Substitutions in a nanobody designed against a bacterial acylphosphatase

The target, a bacterial acylphosphatase: MAKRLRLHGRVQGVFCRAYCSQYARLLKIHGAASNLADGTVQVFLNIDDPEMIRRYVSYLINNPKDFTFYGRIESVEEDDYSGSITGDYQF

The starting nanobody, numbered sequentially rather than by an antibody scheme: DVQLVESGGGLVQPGGSLRLSCAASESLSKSWFLAWYRQGPGEQRELVAVISGMDVTDYADSVKGRFTISRDNAKNMVYLLMSNLRPEDTAVYYCNRLDAEPWGQGTQVTVSS

Co-folded model of the target and the binder:
């Protein structure tokens, strides 16, 4: 069982997908990130651990490692996901 | 640690083109995001282009449509093809893994008539 996140805010054209990948790699989470046509960024996480998902989202919002990101995440939606994990920025 | 060495910079007129090269001391991992940065006089270093291990690219708005990043894993090379150059593109250009240290010496690009 995987998790699907949708990031809202100023998240396209600001290196957000690479940013998401940097934190996923830091936390040893596999997945993928993609830009969606509605202006959001979709992130698949191949984990089923609520504590790690919460930590990942917290790191994206707080950026404790000061990774390059020129945008702002204003909200995050979470849904369960059971399909193939694909995306442009795989991690 | 991988060493990344930039080359290909020079003096070019506005509207001109250059291709920068970045040679890696070892095989490029498909898990690495590779990037070009630049730093103009008195400015902070800024990210201008990123390429993923699946060859997906992203660009700063200021260079989008004019610059193309690519990678050749067989040759351990990263490239930045710059076209329609403007004086504002004058900077030292650096190649690195995204958000990694240390930095190389960079390669100077000067766009002037």
């Amino acid at each position: 069982m995987a998790k699907r996140l949708r990031l809202h805010g100023r998240v396209q054209g600001v290196f957000c997908r690479a940013y998401c990948s940097q934190y996923a790699r830091l936390l040893k989470i596999h997945g993928a990130a993609s830009n969606l046509a509605d202006g959001t960024v979709q992130v698949f996480l191949n984990i089923d651990d609520p504590e790690m998902i919460r930590r990942y989202v917290s790191y994206l919002i707080n950026n404790p490692k000061d990774f390059t990101f020129y945008g702002r995440i204003e909200s995050v939606e979470e849904d369960d996901y059971s399909g193939s994990i694909t995306g442009d920025y795989q991690f | 640690d991988v060493q990344l060495v930039e080359s290909g910079g020079g003096l070019v007129q506005p509207g001109g083109s250059l291709r920068l090269s970045c040679a890696a001391s070892e095989s490029l991992s498909k898990s690495w995001f590779l990037a070009w940065y630049r730093q103009g006089p008195g400015e902070q270093r800024e990210l201008v282009a990123v390429i993923s291990g699946m060859d997906v690219t992203d660009y700063a708005d200021s260079v989008k449509g004019r610059f193309t990043i690519s990678r050749d894993n067989a040759k351990n090379m990263v490239y930045l093809l710059m076209s329609n150059l403007r004086p504002e593109d004058t900077a030292v250009y650096y190649c690195n893994r995204l958000d990694a240290e240390p930095w190389g010496q960079g390669t100077q690009v000067t766009v002037s008539s």

All structures and binding outcomes described here were computed, not measured.

The first design, S52Y in CDR2, was predicted to bind worse than the starting nanobody. The serine had rested against Y89, on a strand near the target's C terminus, and with tyrosine the complex could not be modelled reliably. The ring may have been too bulky for that spot. The starting sequence remained the incumbent, the best design so far.

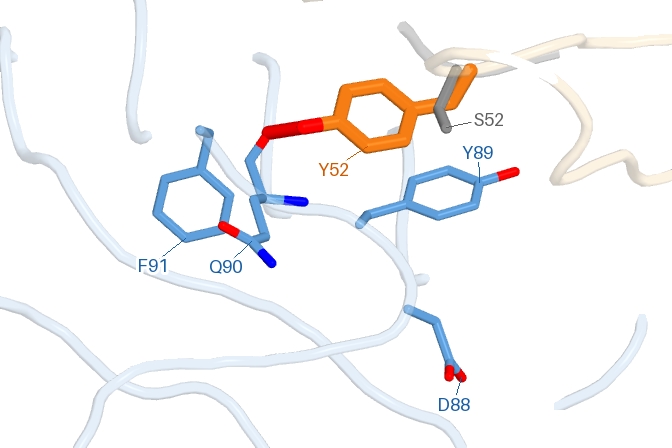
S52Y beside target D88, Y89, Q90 and F91, with the old side chain in gray, the new one in orange and target residues in blue. These views use one predicted model apiece and draw its polar contacts as dashes; the text goes by what most predictions agree on, which may be fewer bonds.

With D58L, also in CDR2, predicted affinity fell sharply. The aspartate had lain against target F15 and formed a salt bridge with target R17. Leucine has a similar shape but no charge, and the variant had no dependable placement on the target. The charge pair was probably worth more than any added hydrophobic surface, and D58 was kept.

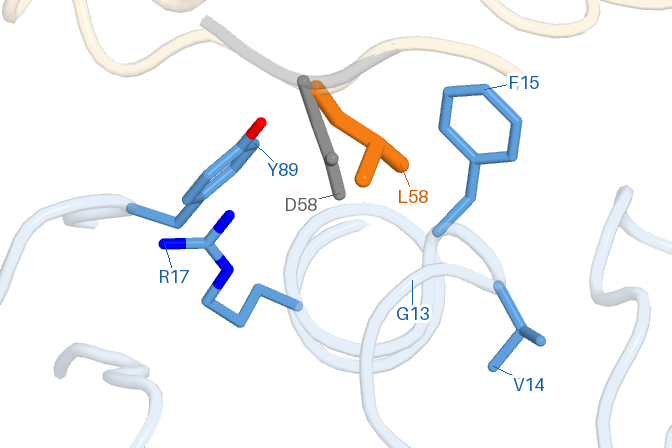
D58L laid onto the earlier design's pose, near target F15, R17 and Y89.

F33P in CDR1 was predicted to bind better. The phenylalanine had leaned on A18 and S21 of the target's helix and on its Y89, whereas proline only grazed S21, Q22, R25 and Y89. Binder R97 also ceased to sit near target R25. Relief of that repulsion may have helped, as may a stiffer loop, since proline restricts the backbone. This design became the incumbent.

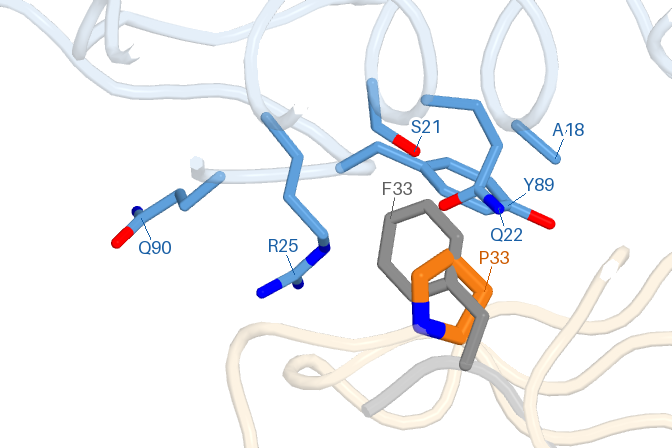
F33P with target A18, S21, Q22, R25, Y89 and Q90.

The CDR1 substitution S31D was computed to be strongly unfavorable. S31 had hydrogen-bonded to target R25 through its backbone, and an aspartate near an arginine might look attractive, yet no credible complex emerged. The old contact did not explain this, since it had not involved the serine side chain. Serine stayed.

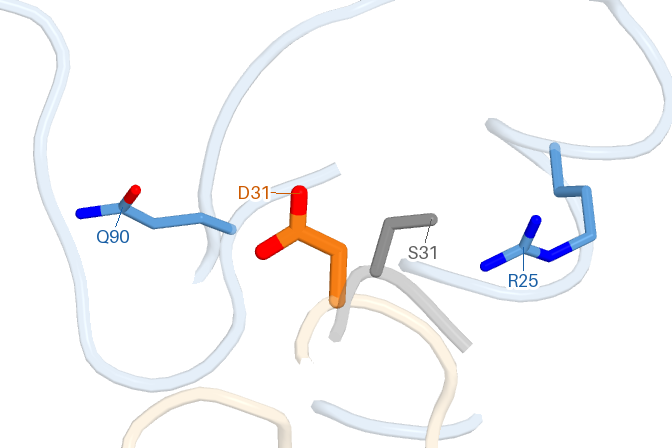
S31D laid onto the earlier design's pose, with target R25 and Q90.

In CDR3, L98E was expected to reduce affinity greatly. The leucine had sat against A18 and Q22 on the target's helix, with its backbone hydrogen-bonded to Q22. The glutamate variant could not be placed with any certainty, perhaps because a charge is costly to bury against an uncharged patch.

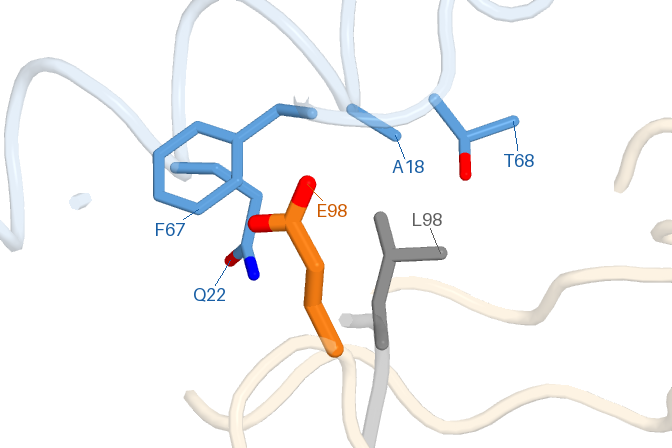
L98E laid onto the earlier design's pose, among target A18, Q22, F67 and T68.

Predicted affinity also dropped steeply with L98S, and the binding mode was again unresolved. Serine is neutral, so charge could not be the whole story. It is probably too short and polar to cover target A18 and Q22 as leucine had.

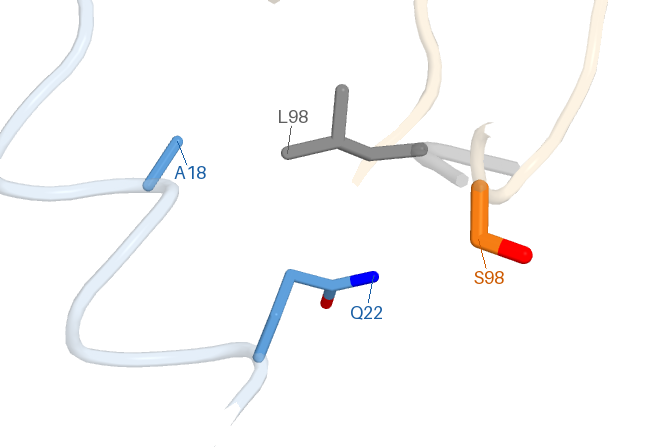
L98S laid onto the earlier design's pose, facing target A18 and Q22.

L98G was predicted to bind much worse, with no trustworthy model of the complex. Glycine can still make a backbone hydrogen bond, but it offers the target's helix no side chain and loosens the loop. The bond to target Q22 seemed insufficient by itself.

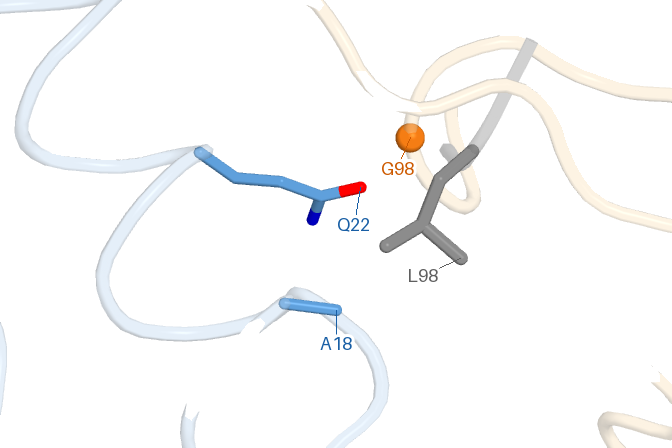
L98G with target A18 and Q22.

For L98P, the predicted loss of affinity was large, and the nanobody found no settled position. Proline is nonpolar, but it has less reach than leucine, lacks a backbone NH and could have reshaped CDR3 where it met target Q22. The incumbent retained L98.

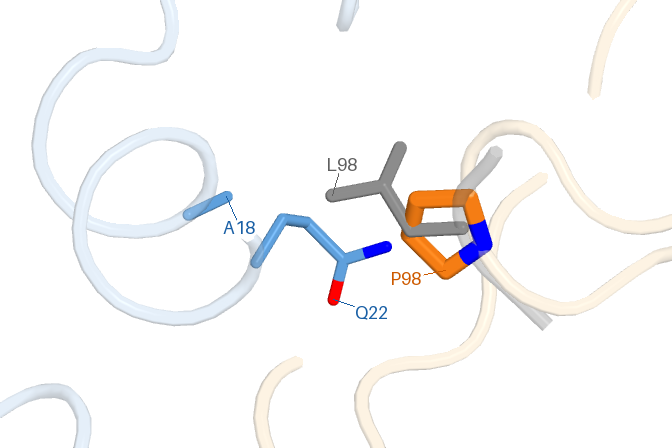
L98P laid onto the earlier design's pose, next to target A18 and Q22.

A design combining S31D in CDR1 with S52M in CDR2 was computed to be unfavorable, and the nanobody docked differently. In the incumbent, S52 had touched target Y89 and hydrogen-bonded to the backbone of target D88, which a methionine side chain cannot do. M52 lay instead against target F15 and A18, while D31 gave up the backbone bond to target R25 and just brushed F67. These contacts reflected a rearranged complex, so the effect could not be divided between the substitutions. Neither was carried forward.

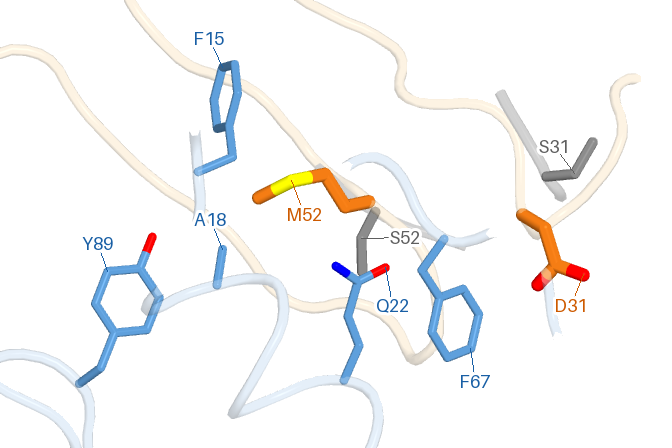
S52M and S31D, with the old binder laid onto the new pose, near target F15, A18, Q22, F67 and Y89.

Predicted affinity rose with L28I in CDR1. Neither residue made a persistent contact with the target, so the interface offered no explanation. The β-branched isoleucine might have altered how the loop was supported, but that is conjecture. The design, now carrying I28 and P33, became the incumbent.

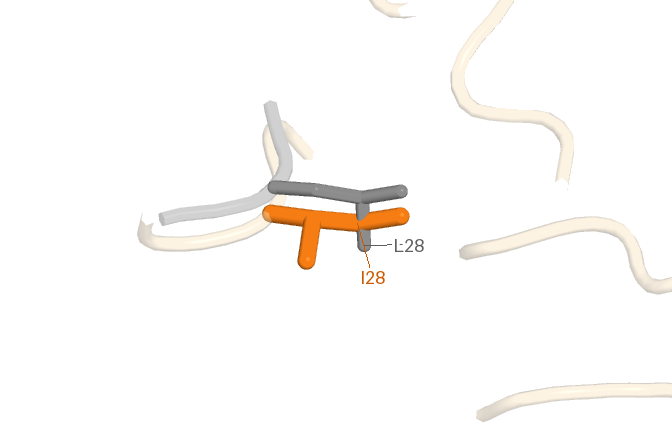
L28I, with no target residue close enough to be drawn.

V50R in CDR2 was predicted to bind far worse. The valine had nestled against the aromatic rings of target F15 and Y89, and its replacement left the docking uncertain. Arginine would have brought a long, charged side chain into that hydrophobic contact and near target R17, either of which could account for the loss. V50 was retained.

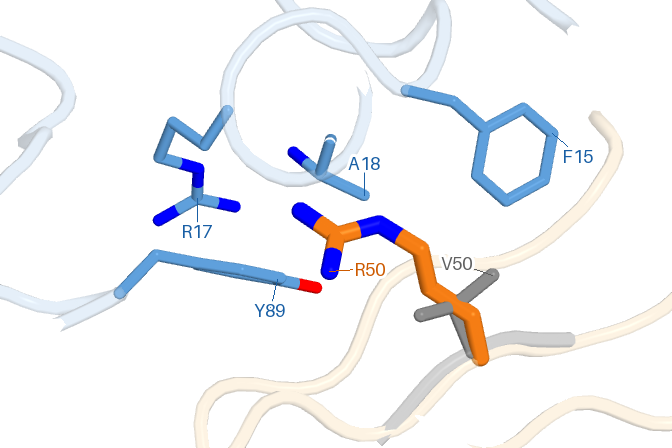
V50R laid onto the earlier design's pose, among target F15, R17, A18 and Y89.

Back in CDR3, L98W decreased predicted affinity substantially. Tryptophan kept the leucine's contacts with target A18 and Q22, extended to F15 and Y19, and made a backbone hydrogen bond to Q22. Neighboring binder R97 gained a backbone hydrogen bond to target R25, but this also brought their positive charges together. That repulsion, or strain from fitting the indole, may have outweighed the broader contact. The substitution was dropped.

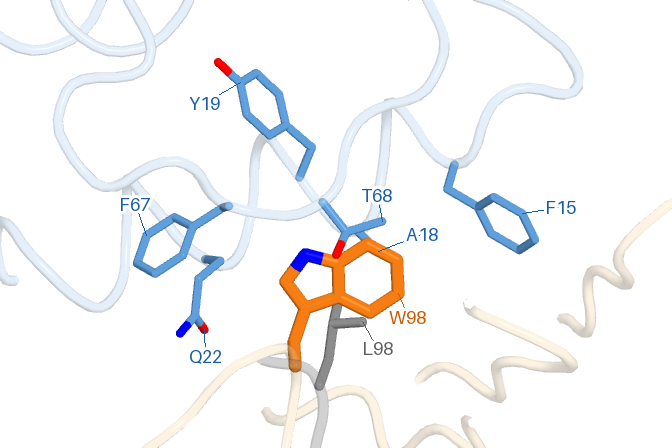
L98W with target F15, A18, Y19, Q22, F67 and T68.

S52D in CDR2 was computed to be highly unfavorable. The aspartate still touched target Y89 and hydrogen-bonded to it, but the serine's bond to the backbone of target D88 was gone. Binder P33 and V50 also lost contact with Y89, and binder M54 with D88. A carboxylate cannot donate a hydrogen bond to a backbone carbonyl and may have been repelled by D88, plausibly loosening this side of the interface. The incumbent stood.

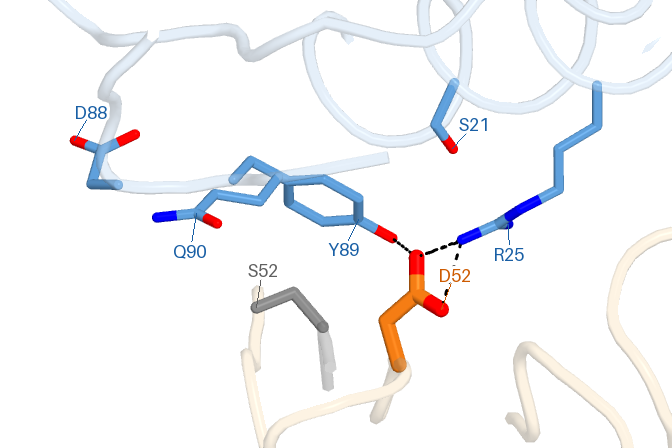
S52D with target S21, R25, D88, Y89 and Q90.

Together, S52N and V56S in CDR2 were expected to enhance affinity greatly. Previously, S52 had bonded to the backbone of target D88 and V56 had rested on that residue. Now N52 and S56 both lay against target Y89 and hydrogen-bonded to the backbone of Q90. Binder M54 moved from target D88 to F91, binder P33 and V50 let go of Y89, and framework K64 came near the like-charged target R17.

CDR2 had thus shifted its hold along the target's terminal strand. Small, neutral polar side chains suit an exposed strand because they can both donate to and accept from its backbone, which probably outweighed the lost contacts and the new repulsion. Neither substitution was tried alone, so the gain belonged to the pair. Both entered the new incumbent.

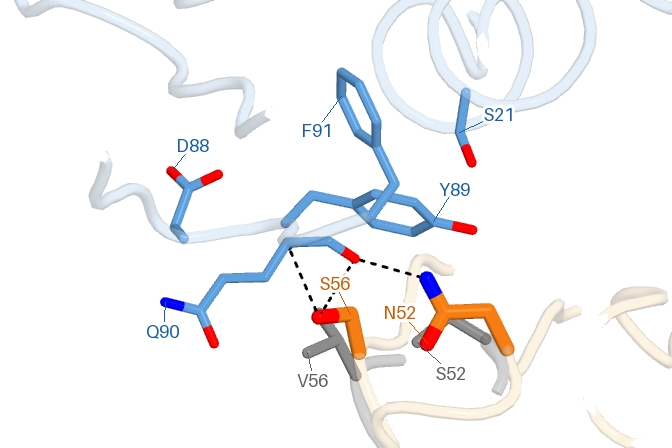
S52N and V56S, with the old binder laid onto the new pose, beside target S21, D88, Y89, Q90 and F91.

Pairing P33L in CDR1 with D99T in CDR3 lowered predicted affinity considerably. L33 reached target S21 and Q22 as well as R25, which proline had already touched. D99 had hydrogen-bonded to target Q22 and to both the side chain and backbone of T68, but threonine kept only the contact with F67. Elsewhere, binder N52 gained a hydrogen bond to target S21, binder W32 left R25, and binder K64 moved away from R17. Losing the aspartate's network was the likeliest cause, though the substitutions were not separated. Both were discarded.

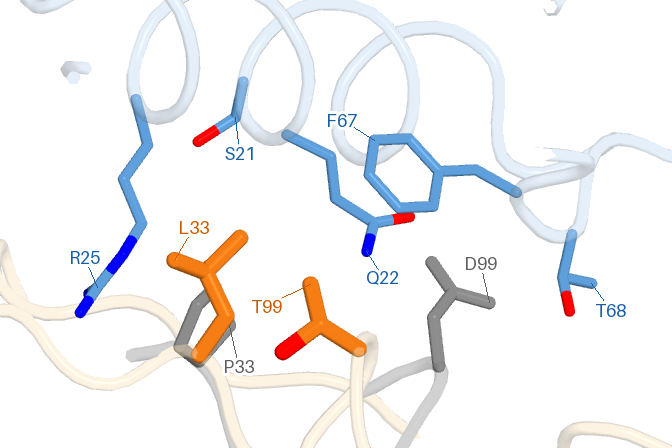
D99T and P33L with target S21, Q22, R25, F67 and T68.

L98Y in CDR3 was predicted to bind much worse than the incumbent. Leucine had still held target Q22 through both side-chain contact and a backbone hydrogen bond, whereas tyrosine yielded no convincing complex. With smaller, charged and aromatic replacements all disfavored, this site appeared to suit a medium-sized aliphatic side chain.

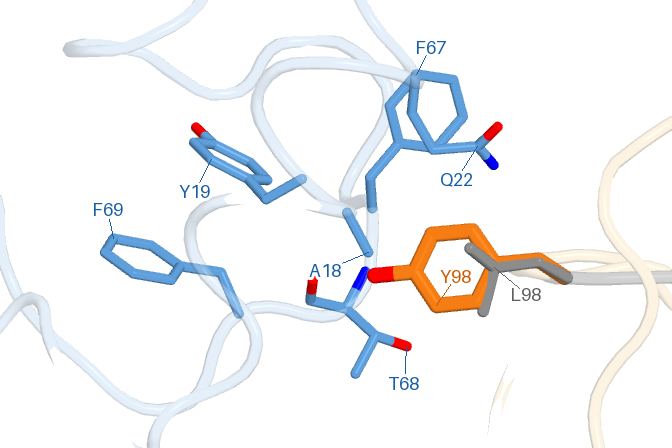
L98Y laid onto the earlier design's pose, among target A18, Y19, Q22, F67, T68 and F69.

When P33S in CDR1 accompanied L98Y, predicted affinity again fell far below the incumbent's, and the binding mode could not be established. The design replaced both the proline against target R25 and the leucine against target Q22. Since L98Y alone had caused a large predicted loss, this said little about serine at 33 except that it offered no rescue. Neither was kept.

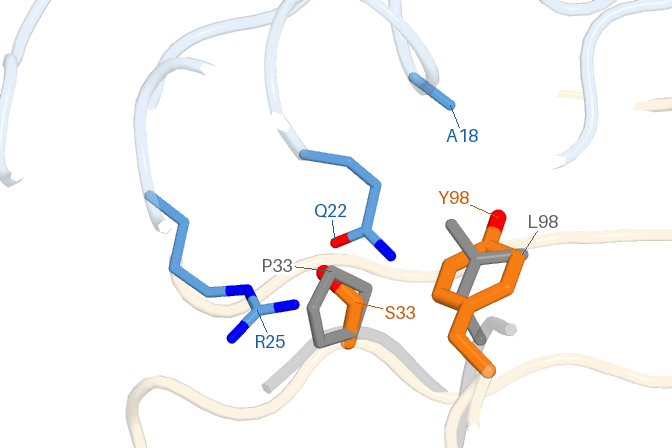
L98Y and P33S laid onto the earlier design's pose, with target A18, Q22 and R25.

S56L in CDR2 was computed to be very unfavorable. Leucine touched target Y89 and Q90 but could not reproduce the serine's hydrogen bond to the Q90 backbone. Binder M54 lost target F91, and even the departure of binder K64 from target R17 did not compensate. This suggested that, alongside N52, a small hydroxyl-bearing residue served better than a larger hydrophobic one. S56 stayed.

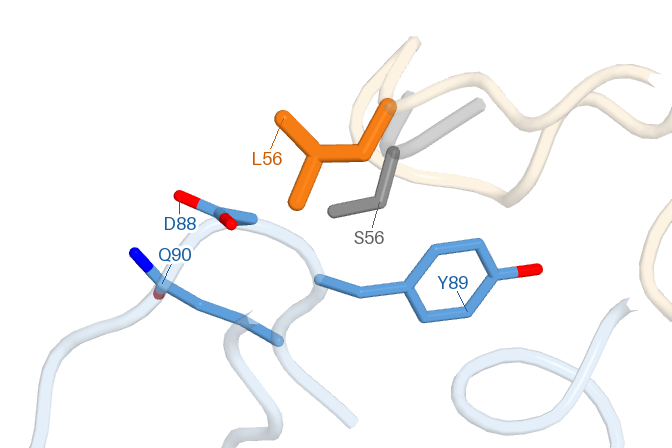
S56L with target D88, Y89 and Q90.

The best design overall carried L28I, F33P, S52N and V56S. It was predicted to bind far better than the starting nanobody, with a confidently modelled interface.

Its sequence: DVQLVESGGGLVQPGGSLRLSCAASESISKSWPLAWYRQGPGEQRELVAVINGMDSTDYADSVKGRFTISRDNAKNMVYLLMSNLRPEDTAVYYCNRLDAEPWGQGTQVTVSS

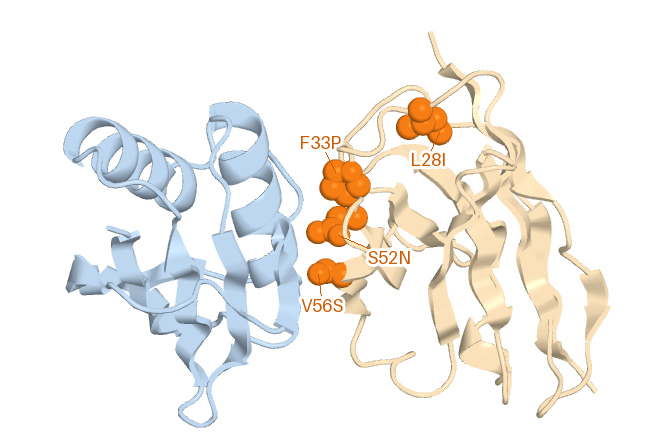
The whole final complex, with the target in pale blue, the binder in pale orange and side chains that differ from the start as orange spheres.

Against this target, the predictions favor a binder that engages the terminal strand, the helix and the adjoining loops together. At target Y89 to F91, they favor small, neutral hydrogen-bonding side chains, here N52 and S56 as a pair, with M54 lying against Q90 and F91. Target F15 is covered by binder V50 and by framework L47 and A60, although the latter two were never varied. Next to that patch, an aspartate at binder position 58 pairs with target R17.

Along the helix, the predictions favor leucine at binder position 98 against target Q22, and proline over phenylalanine at 33 beside target R25. Binder D99 links Q22 to target T68 and appears worth preserving, though it was changed only in combination. Isoleucine is preferred at 28 without evident contact. The predictions argue against arginine at 50, aspartate at 31, an acidic or bulky residue at 52, leucine in place of S56 or D58, and every replacement tried at 98. Enlarging a side chain to touch more of this target did not by itself raise predicted affinity.